Researcher: The target is a DUF3243 domain-containing protein from Bacillota.

Target sequence: MNTSHITEGLDPRKAALINNFANIAKGKGSDEMLPLLLAVSNKAKKEGISFTQDETNAIINILRDDMNPEQQGKLDLFMQMLKNA

Starting minibinder: SEKIIKFLKKILKIFIKIFEAILEGEERAAKKNGKESKEDKEAYKDFKKEVKYFKKQRKESKDEKKLKELVKEAKKDLRNIFPLLLISKIIQ

Co-folded model of the target and the binder:
């Protein structure tokens, strides 16, 4: 997966976090991904890195294109819940 | 108002359930692999403490302002976690 279109326009620190996550995640099974996810998220929190709602929406919209209609529907409902919260 | 408090607690419950699923997945991965780095253990410990705090406040708080702040905090955590989670699913 090429992450350049996902990270375009992001703060360099945020782009680096996504690229590092994606690069390390290559070739890992699902059992290995959750520890990586928590470690990257904890590092971001410690460094004061936080994605805005607009940034999260932009990333999710890009990833949405790789989903089937059922997955897209579930994602849209989840994003609506986050927006309304 | 009591209606708003119930609504905020309902929203916070949904976020807590998502966070608990992440913690359970980490626990399964740790048992299967048997090895975790110091950074992985620290991240798990910190996140588990935070989720415990959300659960306690959801049950005990009657303060609308406090619950709004907790929902904002949970939403901020999820905004950082969810894009990475989606990326991991697509890479798989």
């Amino acid at each position: 997966m090429n992450t350049s279109h996902i990270t375009e326009g992001l703060d360099p620190r945020k782009a680096a976090l996504i690229n590092n996550f994606a690069n390390i995640a290559k070739g890992k099974g699902s059992d290995e991904m959750l520890p990586l996810l928590l470690a990257v998220s904890n590092k971001a929190k410690k460094e004061g890195i936080s994605f805005t709602q607009d940034e999260t929406n932009a990333i999710i919209n890009i990833l949405r294109d790789d989903m089937n209609p059922e997955q897209q529907g579930k994602l849209d409902l989840f994003m609506q819940m986050l927006k309304n919260a | 108002s009591e209606k708003i408090i119930k609504f905020l607690k309902k929203i916070l419950k949904i976020f807590i359930k998502i966070f608990e699923a992440i913690l359970e997945g980490e626990e399964r991965a740790a048992k299967k692999n048997g090895k975790e780095s110091k950074e992985d253990k620290e991240a798990y410990k910190d996140f588990k403490k935070e989720v415990k705090y959300f659960k306690k406040q959801r049950k005990e708080s009657k303060d609308e302002k406090k619950l709004k702040e907790l929902v904002k905090e949970a939403k901020k955590d999820l905004r950082n976690i969810f894009p990475l989670l989606l990326i991991s699913k697509i890479i798989q």

Modeller: No binding measurements enter into this; every structure and effect is a prediction.

Researcher: Assess whether the variant with G25Y and E50L is likely to gain or lose affinity.

Modeller: Likely to lose it. The binder's first helix gains an aromatic ring and its second loses a charge. Neither the starting design nor the variant can be placed reliably on the target, so contacts offer no explanation.

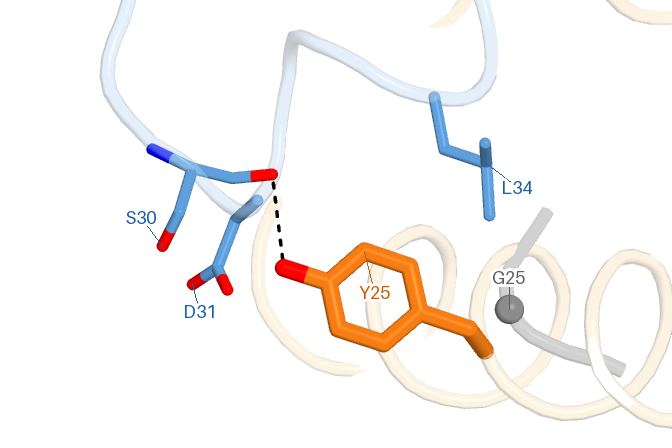
G25Y near target Ser30, Asp31 and Leu34, with the old side chain gray, the new one orange and target residues blue. Only one of the repeated predictions is pictured each time, with dashes for its possible hydrogen bonds; the description keeps to bonds found in a majority of the models.

Researcher: I'm tempted to drop the variant with K75A, K76L and N80Q. Would I miss a better binder?

Modeller: No, predicted binding declines. The third helix loses two positive charges and gets a longer amide, but the binding arrangement remains uncertain, and no single replacement can be blamed.

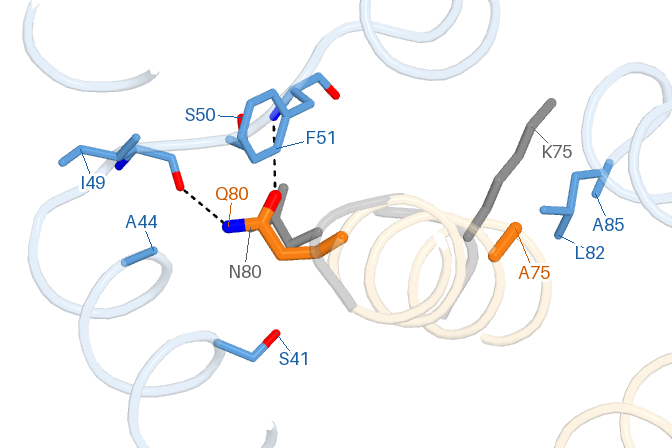
N80Q and K75A with target Ile49, Ser50, Phe51, Leu82 and Ala85.

Researcher: Tell me plainly whether E24D, A29S and Q92P together help or harm binding.

Modeller: They harm it, as modelled. They shorten an acid and add a hydroxyl in the first helix, and put proline at the tail. Without a trustworthy complex, the cause is unclear.

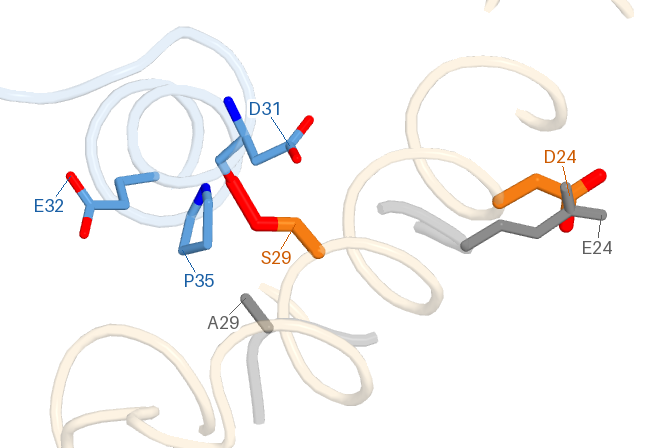
A29S and E24D with target Asp31, Glu32 and Pro35.

Researcher: Suppose someone swapped in L84K. Would that be an upgrade?

Modeller: No, a predicted downgrade. A hydrophobic side chain in the third helix becomes charged, which would be costly if buried, but neither version docks convincingly.

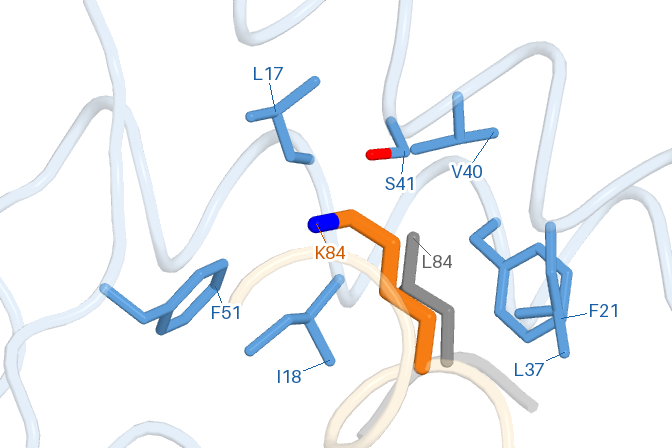
L84K with target Leu17, Phe21, Leu37 and Val40.

Researcher: What's the effect of I87F?

Modeller: Negative, by prediction. This third-helix position stays hydrophobic and gains a rigid ring, with still no dependable contacts to interpret.

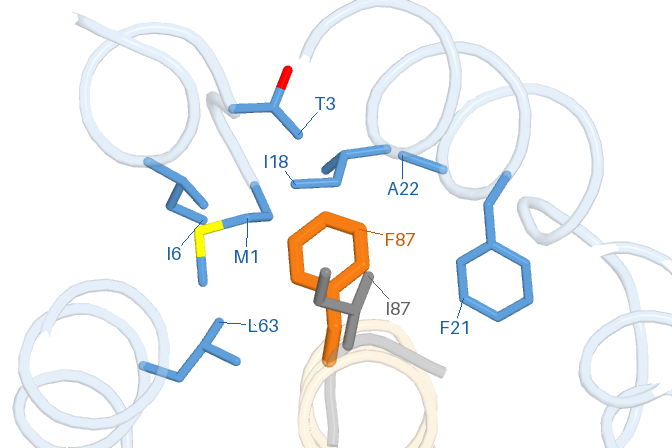
I87F with target Met1, Ile18, Phe21 and Leu63.

Researcher: Is E50K likely to gain or lose affinity?

Modeller: Likely to lose it. Reversing this second-helix charge leaves the placement unresolved. Both variants lacking the binder's Glu50 fare worse, which may mean the acid is useful. The starting design remains the parent sequence.

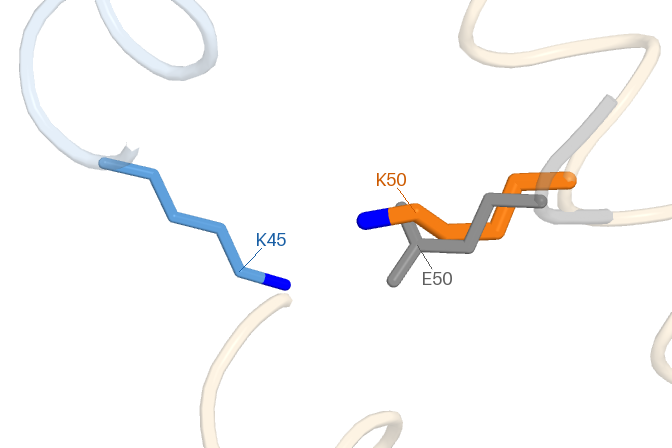
E50K with target Lys45.

Researcher: Would dropping D40E mean missing a better binder?

Modeller: Yes, its predicted binding is far better, and a well-defined complex appears. Glu40, in the binder's second helix, rests against target Pro35 and Leu36. The charge is unchanged, so the extra methylene may help by reaching these nonpolar residues or by favoring the helix, though that small contact hardly explains so large a gain. This becomes the parent sequence.

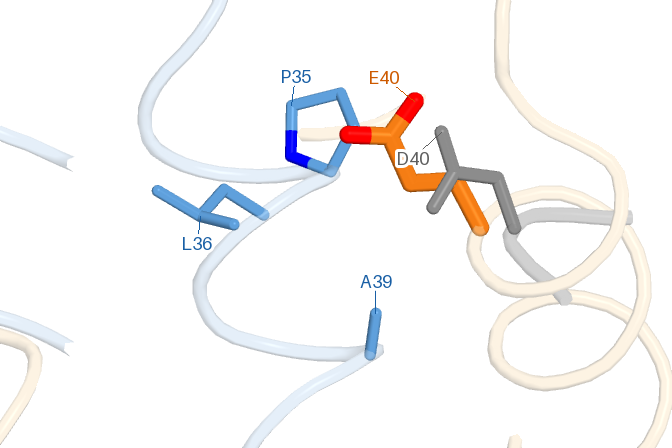
D40E with target Pro35, Leu36 and Ala39.

Researcher: Does L84I help or harm?

Modeller: It harms predicted binding greatly. The binder's Leu84 nestles among target Leu17, Phe21, Leu37, Val40 and Ser41; isoleucine keeps only Phe21 and Leu37. Neighboring contacts shift too, with binder Ile87 trading target Met1 for Ile6. Isoleucine branches closer to the backbone, so the pocket seems to need leucine's shape as well as its hydrophobicity. Leu84 stays.

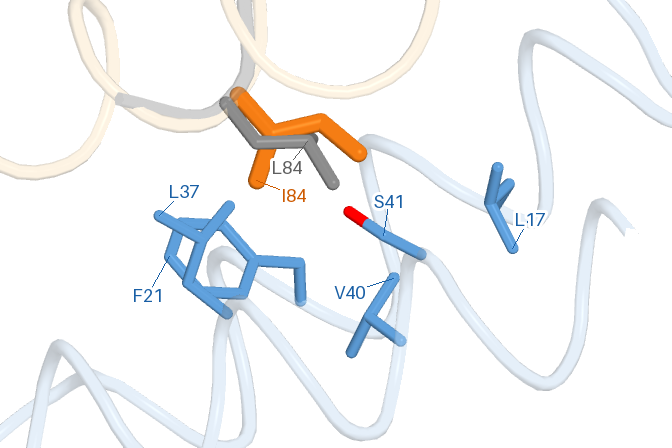
L84I with target Leu17, Phe21, Leu37, Val40 and Ser41.

Researcher: Would swapping in E42L, L84G and I90R be an upgrade?

Modeller: No, a large predicted downgrade, and the complex loses its definition. In the parent sequence, Glu42 forms a salt bridge with target Lys46, Leu84 fills its pocket, and Ile90 lies against target Met1, Leu63 and Asp66. The variant removes the acid, empties the pocket and puts a charge on a partly nonpolar patch. Any of these could contribute.

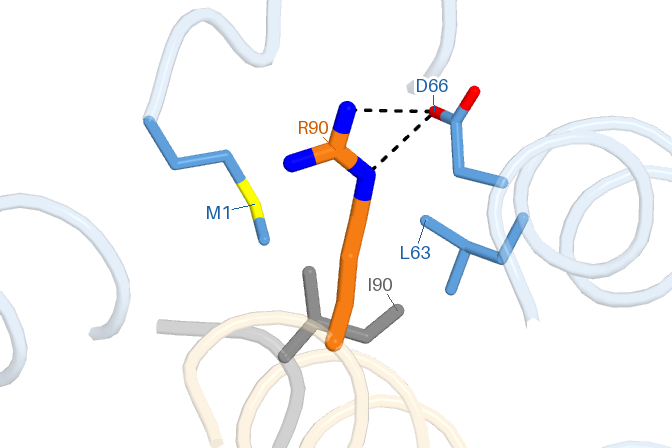
I90R with target Met1, Leu63 and Asp66.

Researcher: What's the effect of S37T?

Modeller: Positive, as computed. Neither serine nor threonine at this binder loop position keeps a lasting contact with the target, so the interface doesn't explain the gain. Thr37 joins the parent sequence.

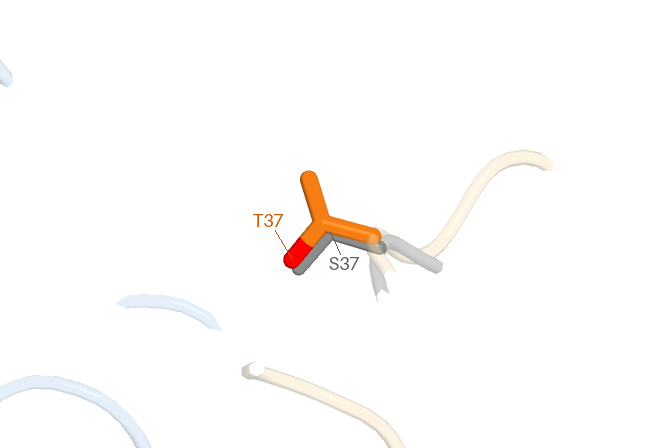
S37T, with no target residue close enough to draw.

Researcher: Assess the variant with K75I and I81W.

Modeller: Likely to lose a great deal of affinity. In the binder's third helix, Lys75 grazes target Ala85, while Ile75 holds no contact. Ile81 brushes target Leu37 and Ser41, whereas Trp81 presses against Leu37 and Leu38. Meanwhile, the binder's first helix loses contacts with target Phe78 and Asp31. The bulky ring may push that helix away, though the two replacements aren't separated. Neither is kept.

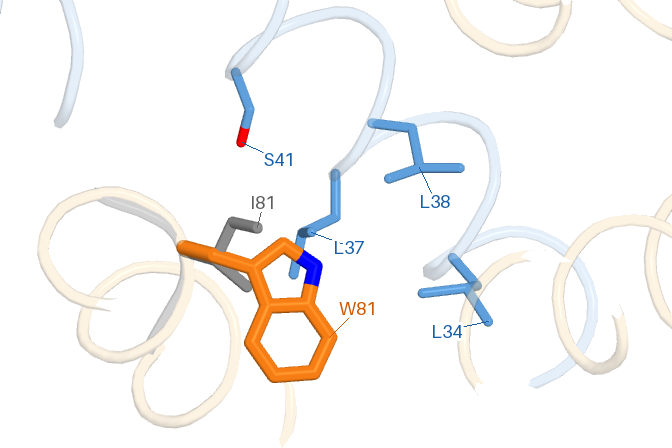
I81W with target Leu34, Leu37, Leu38 and Ser41.

Researcher: I'm tempted to drop the variant with L86A, I87M and I91V. Would I miss anything?

Modeller: Yes, it is expected to bind better. All three lie in the third helix. Met87 keeps isoleucine's contacts with target Met1, Phe21 and Leu63 and adds Ile18 and Ala22. Ala86 retains only target Leu63, giving up Ile60, Met67 and Leu75, and Val91 meets target Ala25 instead of Met1, Ala22 and Met33. Binder Lys75 also settles against target Leu82 and Ala85. Flexible methionine with smaller neighbors may fit this surface better, but the credit belongs to the set, which enters the parent sequence.

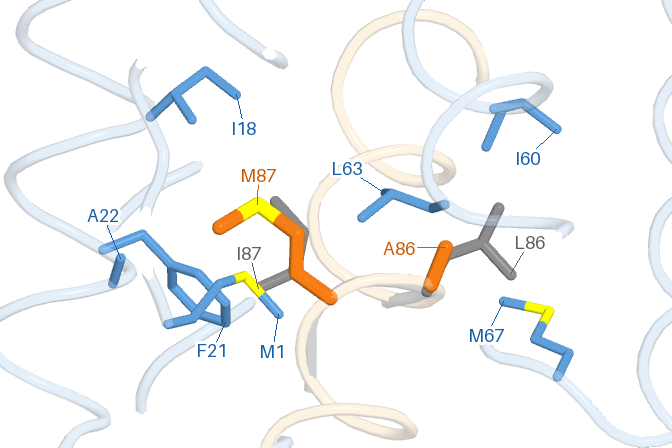
I87M and L86A with target Ile18, Phe21, Ala22, Ile60, Leu63 and Met67.

Researcher: Plainly, does L85M help or harm?

Modeller: Neither, really, in the predictions. Both side chains reach from the third helix to target Leu37, so either hydrophobic shape seems adequate. The parent sequence keeps Leu85.

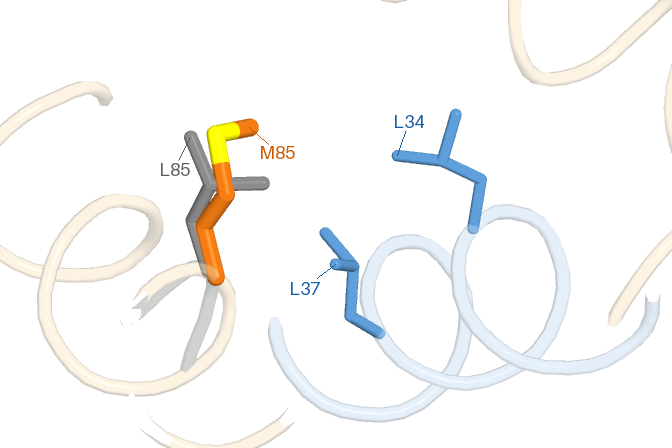
L85M with target Leu34 and Leu37.

Researcher: Suppose someone swapped in D77Q. An upgrade?

Modeller: No, a large predicted downgrade. Asp77, in the binder's third helix, forms a salt bridge with target Lys45; neutral glutamine only skims Lys45 and Ser41. Other contacts rearrange, including a new salt bridge from binder Lys32 to target Asp31, but evidently don't compensate. The lost charge pair is the likeliest cause, and Asp77 stays.

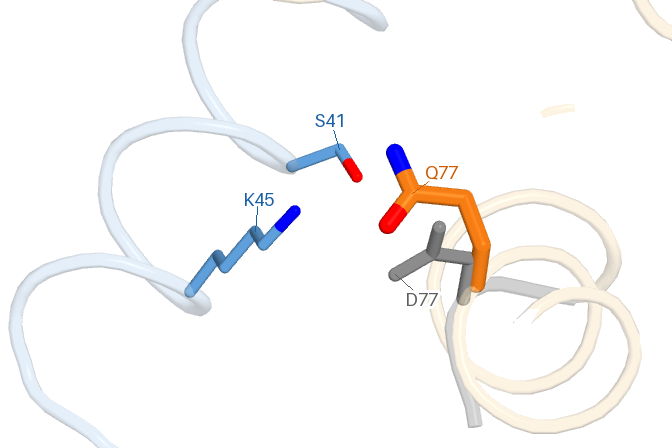
D77Q with target Ser41 and Lys45.

Researcher: What's the effect of P83V with I90V?

Modeller: Positive, as modelled. Binder Val83 keeps proline's contacts with target Thr56 and Ile59 and adds Phe51. Val90 keeps target Met1, Leu63 and Asp66 and adds Met67. Binder Phe82 picks up target Ile60 and Leu75, although some contacts go, including binder Arg79's backbone hydrogen bond to target Thr56. Removing proline may regularize the third helix and improve its hydrophobic fit, but neither replacement is isolated. Both join the parent sequence.

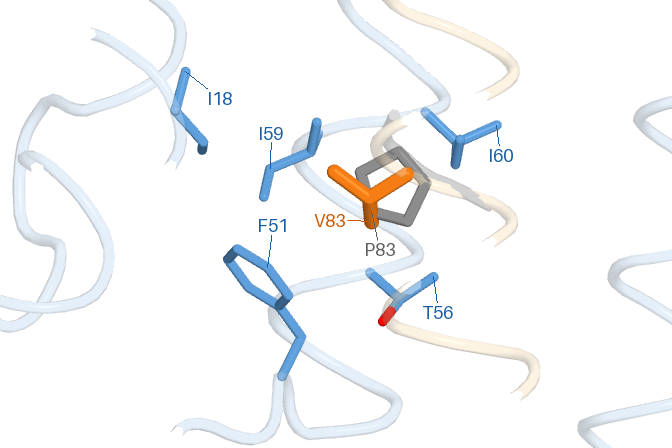
P83V with target Ile18, Phe51, Thr56, Ile59 and Ile60.

Researcher: Is I22V likely to gain or lose affinity?

Modeller: Likely neither. Both residues touch target Leu38 from the first helix, suggesting that isoleucine's extra carbon adds little. Ile22 stays.

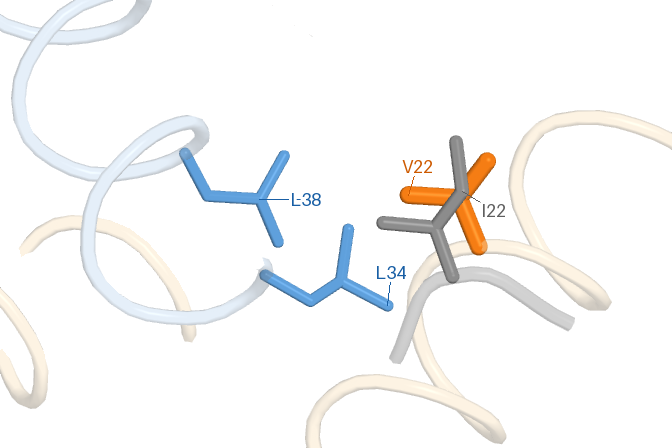
I22V with target Leu34 and Leu38.

Researcher: Which design comes out best overall?

Modeller: The one carrying S37T, D40E, P83V, L86A, I87M, I90V and I91V. It has a confidently modelled interface and is predicted to bind far better than the start.

Its sequence is: SEKIIKFLKKILKIFIKIFEAILEGEERAAKKNGKETKEEKEAYKDFKKEVKYFKKQRKESKDEKKLKELVKEAKKDLRNIFVLLAMSKVVQ

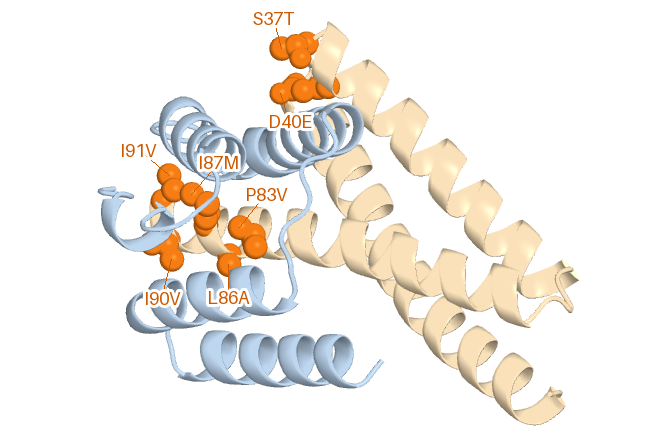
The final complex, with the target pale blue, the binder pale orange and side chains that differ from the start as orange spheres.

Researcher: What does this target want from a binder?

Modeller: The predictions favor a closely fitted hydrophobic face on the binder's third helix. Leucine at 84 sits among target Phe21, Leu37 and Val40, and Leu78 and Phe82 cover target Phe78. Valines at 83, 90 and 91, methionine at 87 and alanine at 86 suit this face, though their support comes from combined replacements. The first helix adds nonpolar contacts with target Leu38, Phe78 and Met81, and binder positions 22 and 85 each tolerate a similar hydrophobic residue.

Around that core, they favor acids on the binder: Asp77 and Glu50 pair with target Lys45, and Glu42 and Asp46 with target Lys46. Position 40 does much better with glutamate than aspartate, beside target Pro35 and Leu36, and loop position 37 prefers threonine to serine for reasons unknown.

The clearest things to avoid are replacing Leu84, even with isoleucine, and neutralizing Asp77. With less certainty, the predictions also count against a positive charge at 50 or 90 and a bulky ring at 81 or 87.